The target was the CBM20 domain of the 4-alpha-glucanotransferase DPE2 from Oryza sativa subsp. japonica.

Target sequence: SLEPEDIVVQFIVSCPRLGAGSTVVVTGSNPQLGRWQTQDGLKLNYVGDSIWKANCLLRKSEFPIKYKYCKISEAGVSSLEFGPNREADVDLSSPKPSRYVLLSDGALRESPWRG

Starting minibinder sequence: MLKAGEIDKEIIKAILKSIKKKYPGISLEEMHHAVNNTLIKKYGLEPEEAEEVVEKYSDVIDKFLQ

Predicted complex (target, then binder):
């Protein structure tokens, strides 16, 4: 069961142009998301239709979180999404704060670095 | 100790040489990402800062793989 400080966070992202054998992770500034080290990030699971998802448990004290999605090729090459950090917060001042945070983030933002 | 503004052309060239040695067949797209990853992992830049540095030196990266 959930402890009082636990927040269940669901990450959802679309990766329509992902190469064969590649996977998707999410990394972020906090320790649970690997402190920006993609090898320590949260691995997402493919659920069809180019959609990748994962849940994790974060403490209220870890918010606000900053994060980005990353493609990991079969060869192990990390390709971090382009653009500003995504952010999520919880309203800790609420008398009944949400225990669940759904981060439906649309498409992974591809880099312009195509050769 | 190094911040994004302290990363200069010579540091970028050193990074490029190291990456090319490890991955001789690396593509231009892969090289941009590898430089970005190196800036985050080795130099401690935030992803947004690393992205700015890679954009700033994109011509140097391009020419290195010519």

Nothing was measured; all structures and binding effects described here are computed predictions.

## Mutant 1: H32Y, K41S, E48N

In the starting design, the first parent, H32 on helix 2 lay against target W113, and K41 grazed target Q37 and Q39. On helix 3, E48 rested on target P84 and N85 and hydrogen-bonded to the N85 backbone. The triple mutant was predicted to be a stronger binder and became the parent.

Y32 still met W113, while S41 and N48 made only glancing contacts, and binder E55 lost its contact with target F82. A larger aromatic ring may have suited the tryptophan, but the effects of the three substitutions could not be separated.

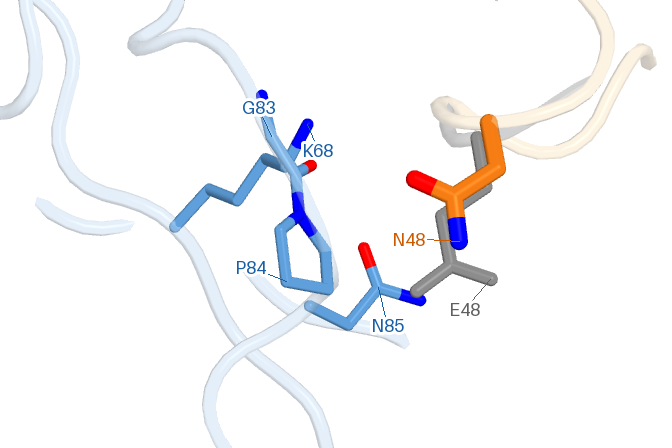
E48N beside target K68, G83, P84 and N85, with the old side chain in gray, the new one in orange and target residues in blue. In every panel, a dashed line is a polar contact in that particular model; some don't hold up in repeat predictions, and the text doesn't count them.

## Mutant 2: Y23V, N48L, V54I

The parent's loop residue Y23 brushed target A75 and G76, N48 lightly touched target K68 and G83 to N85, and V54 on helix 3 lay against target W113. The mutant built from it was predicted to bind about as strongly, and the parent was kept.

V23 had no stable contact, L48 grazed G83, and I54 stayed on W113. Binder L28 and E30 lost their contacts with target G115 and V77, respectively. Position 54 appeared to tolerate a slightly larger aliphatic side chain.

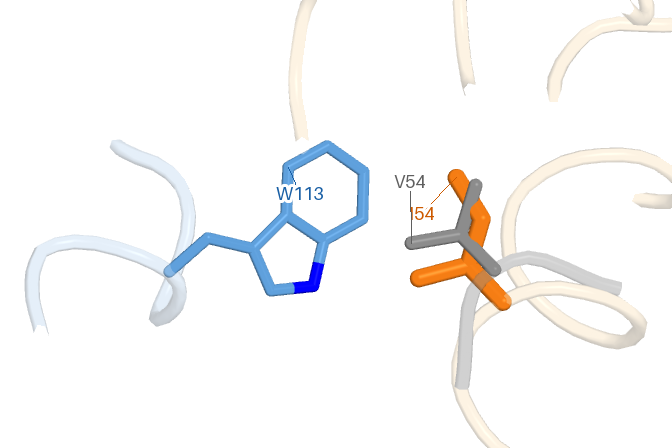
V54I beside target W113.

## Mutant 3: H33N, E46S, P47Y

H33, on helix 2, lay against target S79 and W113 and hydrogen-bonded to target S111. The loop residue E46 grazed target W36 and N85, while P47, on helix 3, nestled against target W36, K68 and L80. In the computational screen, these substitutions were predicted to weaken binding greatly, and they were discarded.

The mutant could not be placed reliably on the target. Asparagine may have been too small to replace the histidine ring, or tyrosine too bulky for the proline's site.

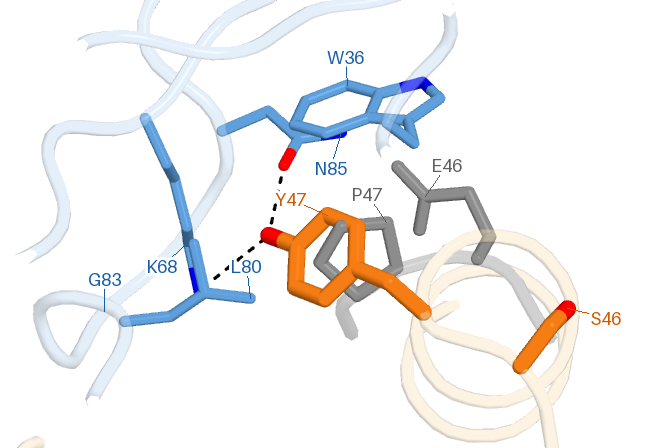
P47Y and E46S with target W36, K68, L80, G83 and N85.

## Mutant 4: H33Q, E51A, E55W

Binder H33 touched target S79, S111 and W113. On helix 3, E51 formed a salt bridge with target K68, hydrogen-bonded to the target's G83 backbone and touched its F82 and W113. Binder E55 lay against W113 and hydrogen-bonded to it. As a variant of the parent, this mutant was predicted to be a far weaker binder and was dropped.

No dependable binding geometry emerged. Three hydrogen-bonding side chains around W113 had changed together, so the loss could not be assigned to any one.

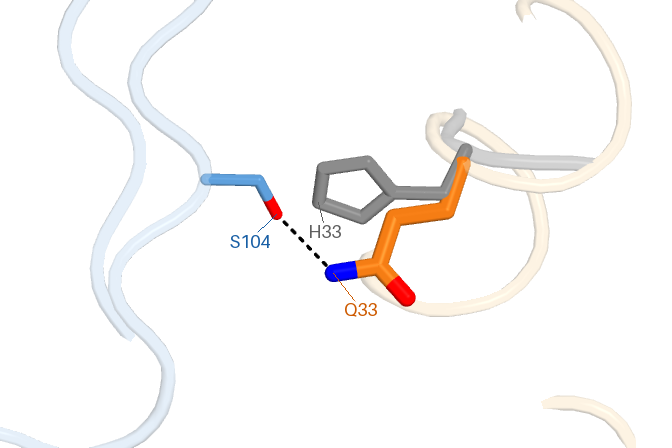
H33Q near target S104, with the old binder superimposed on the new pose.

## Mutant 5: K17R, Y32K

K17, on helix 1, had no lasting contact with the target, whereas Y32 lay against target W113. Of the parent and this mutant, the mutant was computed to be much the weaker binder, so the parent stayed.

R17 made no stable contact, and K32 still reached W113. Binder E29 gained a salt bridge with target R114 but left W113, and binder H33 lost its hydrogen bond to target S111. Y32K was the likelier cause, since a flexible, charged chain is a poor substitute for a ring against tryptophan.

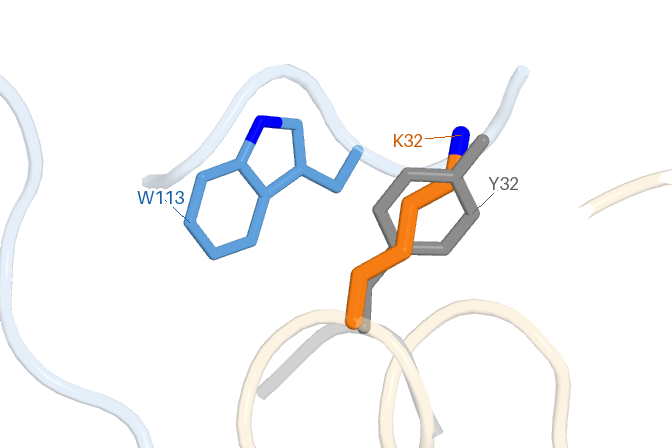
Y32K beside target W113.

## Mutant 6: N36A, E51Y

N36, on helix 2, touched target W113, and E51 engaged target K68, F82, G83 and W113. The pair of substitutions was predicted to weaken binding and was not carried forward.

A36 no longer held any target contact. Y51 lay against target L80, F82 and W113 but made neither the salt bridge nor the backbone hydrogen bond, and the contacts of binder L28 and E29 shifted. Either the lost packing at position 36 or the lost polar bonds at 51 could have contributed.

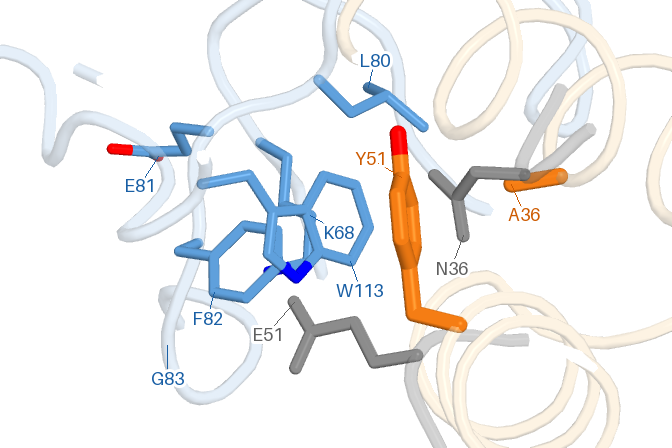
E51Y and N36A with target K68, L80, F82, G83 and W113.

## Mutant 7: E29M

E29, on helix 2, rested against target W113 and R114. With this single substitution, the design was predicted to be a far weaker binder than the parent, and glutamate was retained.

M29 only skimmed target W113, R114 and G115. Binder E55 lost its hydrogen bond to W113, although binder N48 and E51 gained contacts along target G83 to N85. A carboxylate may suit the neighborhood of the positive R114 better than methionine does, but the parent showed no salt bridge there, so the contacts explained the loss only in part.

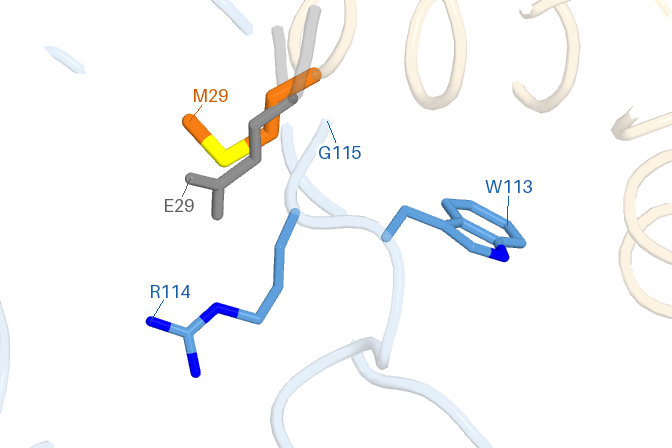
E29M beside target W113, R114 and G115.

## Mutant 8: A14E, Y32K, E51F

A14, on helix 1, made no stable target contact. Y32 and E51 both touched target W113, and E51 also engaged target K68, F82 and G83. The resulting mutant was modelled as a weaker binder than its parent and was set aside.

E14 found no partner, K32 stayed on W113, and F51 met F82 and W113 without the glutamate's polar bonds. Binder P47 lost contact with target L80. Lysine at 32 was again a plausible liability, though the contacts did not show why the loss was smaller than in mutant 5.

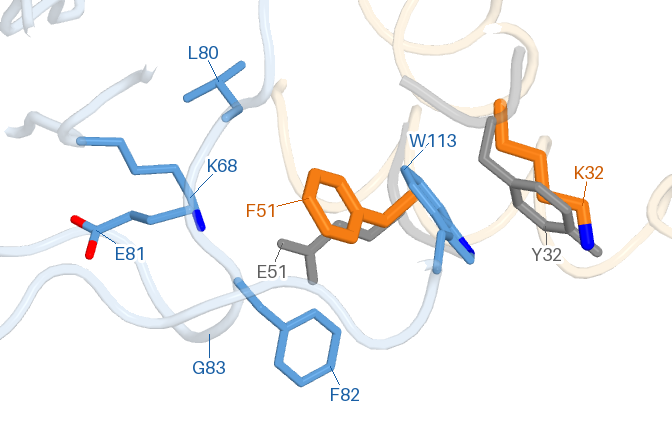
E51F and Y32K with target K68, L80, F82, G83 and W113.

## Mutant 9: H33N, E55Q

Binder H33 and E55 both lay against target W113, with H33 hydrogen-bonded to target S111 and E55 to W113 itself. The screen predicted that these substitutions would sharply weaken binding, and the parent was kept.

The complex was too uncertain for new contacts to be read. Its resemblance to mutants 3 and 4 pointed toward their shared loss of H33, whose ring can pack and hydrogen-bond at once. A contribution from E55Q could not be excluded.

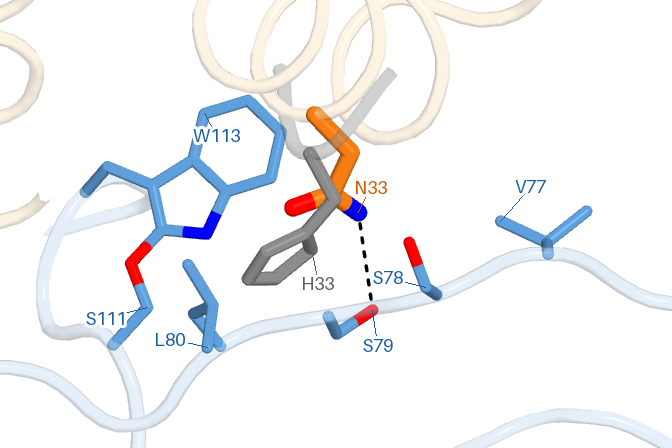
H33N with target V77 to L80, S111 and W113.

## Mutant 10: N37Q, N48D, E51F

N37, on helix 2, touched target S78 and hydrogen-bonded to its backbone. N48 grazed target K68 and G83 to N85, beside the bonds from binder E51 to K68 and G83. Relative to the parent, the mutant was expected to be a much weaker binder, and it was discarded.

Q37 bonded to the backbone of target W36 instead, D48 had no steady contact, and F51 touched only target F82 and W113. Helix 3 had thus lost its polar hold on K68 and G83 while helix 2 lost its bond to S78, a combination that may have been costly.

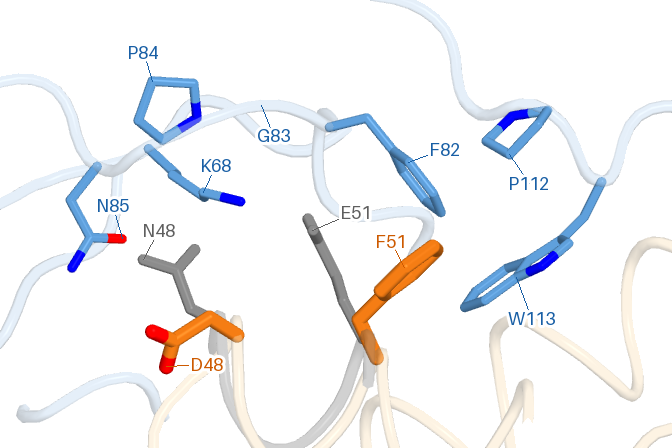
E51F and N48D with target K68, F82 to N85 and W113.

## Mutant 11: Y32K, N48D, E51F

In the parent, Y32 lay on target W113, N48 brushed the target loop around P84, and E51 paired with target K68. The mutant made from it was predicted to be by far the weaker binder of the two and was not retained.

It had no reliable placement on the target. All three substitutions had appeared in earlier unfavorable combinations, but their separate effects remained unresolved.

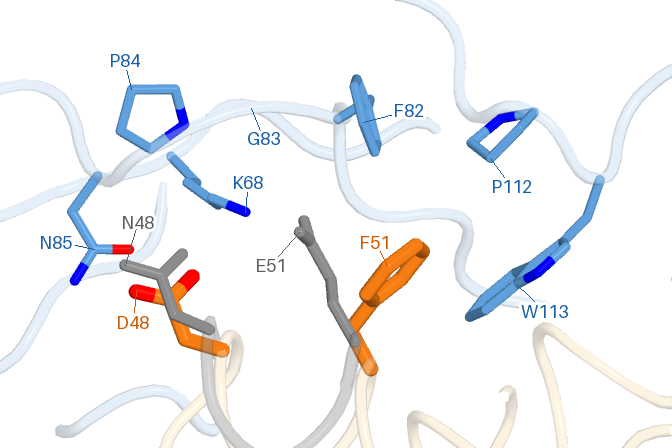
E51F and N48D near target K68, F82, G83, P84 and W113.

## Mutant 12: L28N, N36V

Both positions lay on helix 2, where L28 touched target G115 and N36 touched target W113. In the screen, these substitutions were predicted to strengthen binding, and the mutant became the parent.

N28 and V36 kept the same partners. Binder Y23 and I26 gained contacts with target V77, while binder E29 came close to the like-charged target E110. Valine plausibly offered W113 a nonpolar surface that alanine had been too short to supply, although L28N may have shared in the gain.

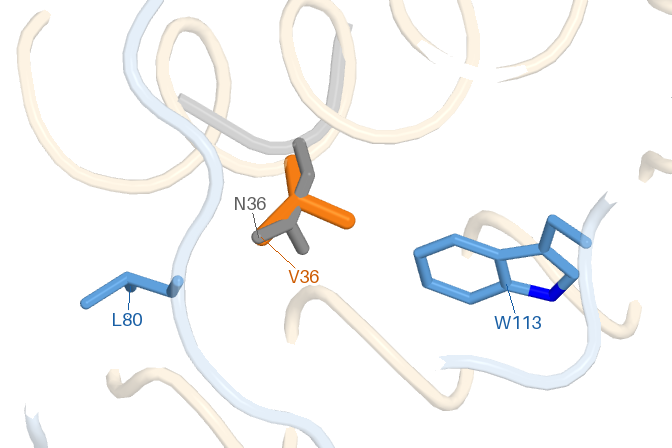
N36V beside target L80 and W113.

## Mutant 13: Y32F

Y32 of the new parent rested on target W113, and this substitution removed only its hydroxyl group. The mutant was predicted to be a slightly stronger binder and replaced the parent.

F32 lay against W113 as before, with no contact changes elsewhere. The hydroxyl was apparently dispensable, and a less polar ring may have matched the tryptophan a little better.

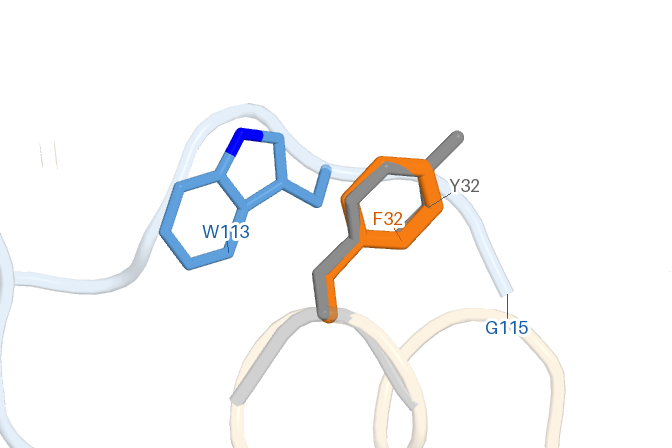
Y32F beside target W113 and G115.

## Mutant 14: N37Q, E51F

In this parent, N37 only grazed target T38 and S78, while E51 bonded to target K68 and G83 and touched target F82. The mutant was computed to bind neither appreciably more nor less strongly, so the parent was kept.

Q37 settled against T38 and S78, and F51 against target L80, F82 and W113. Added packing may have offset the lost polar bonds. The same pair had accompanied a large predicted loss in mutant 10, which suggested that N48D or the earlier parent made the difference.

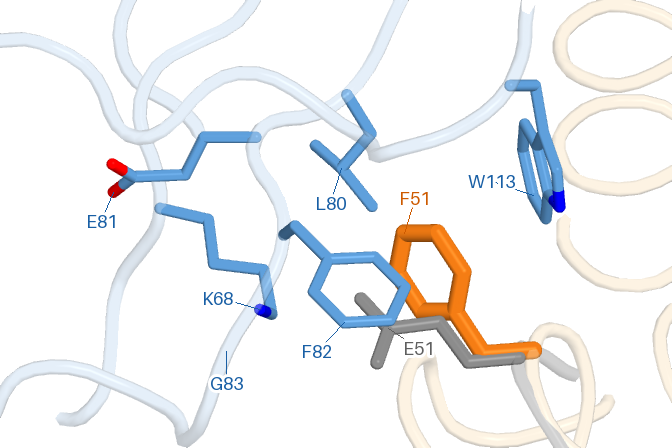
E51F with target K68, L80 to G83 and W113.

## Mutant 15: H33L, S41L, N48E

Binder H33 touched target S79 and W113 and hydrogen-bonded to target S111. S41 brushed target Q37, and N48 now hydrogen-bonded to the backbone of target G83. The substitutions were predicted to weaken binding severely and were discarded.

No trustworthy complex was obtained, as with every other replacement of H33. Leucine could not have made the S111 hydrogen bond, although H33 was never changed alone.

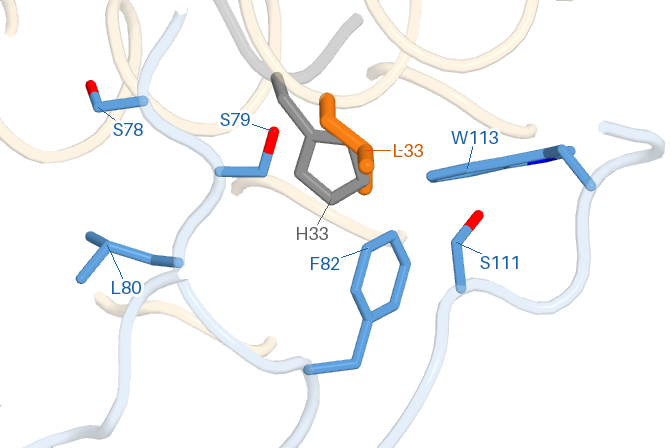
H33L with target S78, S79, L80, F82, S111 and W113.

## What the target wants from a binder

The best design was mutant 13, which carried L28N, H32F, N36V, K41S and E48N and was predicted to bind far more strongly than the starting design, with a confidently modelled interface.

Final sequence: MLKAGEIDKEIIKAILKSIKKKYPGISNEEMFHAVVNTLISKYGLEPNEAEEVVEKYSDVIDKFLQ

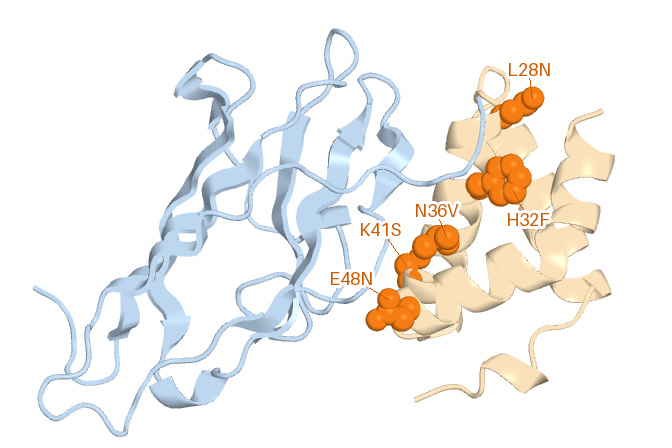
The final complex, with the target in pale blue, the binder in pale orange and side chains that differ from the start as orange spheres.

The predictions favored a binder that surrounded target W113. This meant an aromatic ring at binder position 32, with phenylalanine slightly preferred to tyrosine, along with valine at 36, valine or isoleucine at 54, and a hydrogen-bonding glutamate at 55. They also favored histidine at 33, which linked W113 to target S79 and S111, and glutamate over methionine at 29.

Around this center, binder Y23, I26 and E30 covered target V77, and binder P47 fitted against target W36, K68 and L80. Binder N48 and E51 bonded to the backbone of target G83, and E51 paired with K68, although phenylalanine at 51 was tolerated alongside Q37 in the last parent.

The predictions argued most directly against E29M. They also disfavored every mutant that replaced H33 or introduced K32 or D48, and the lone mutants containing A36 or Y47, though these substitutions were only ever tested with others.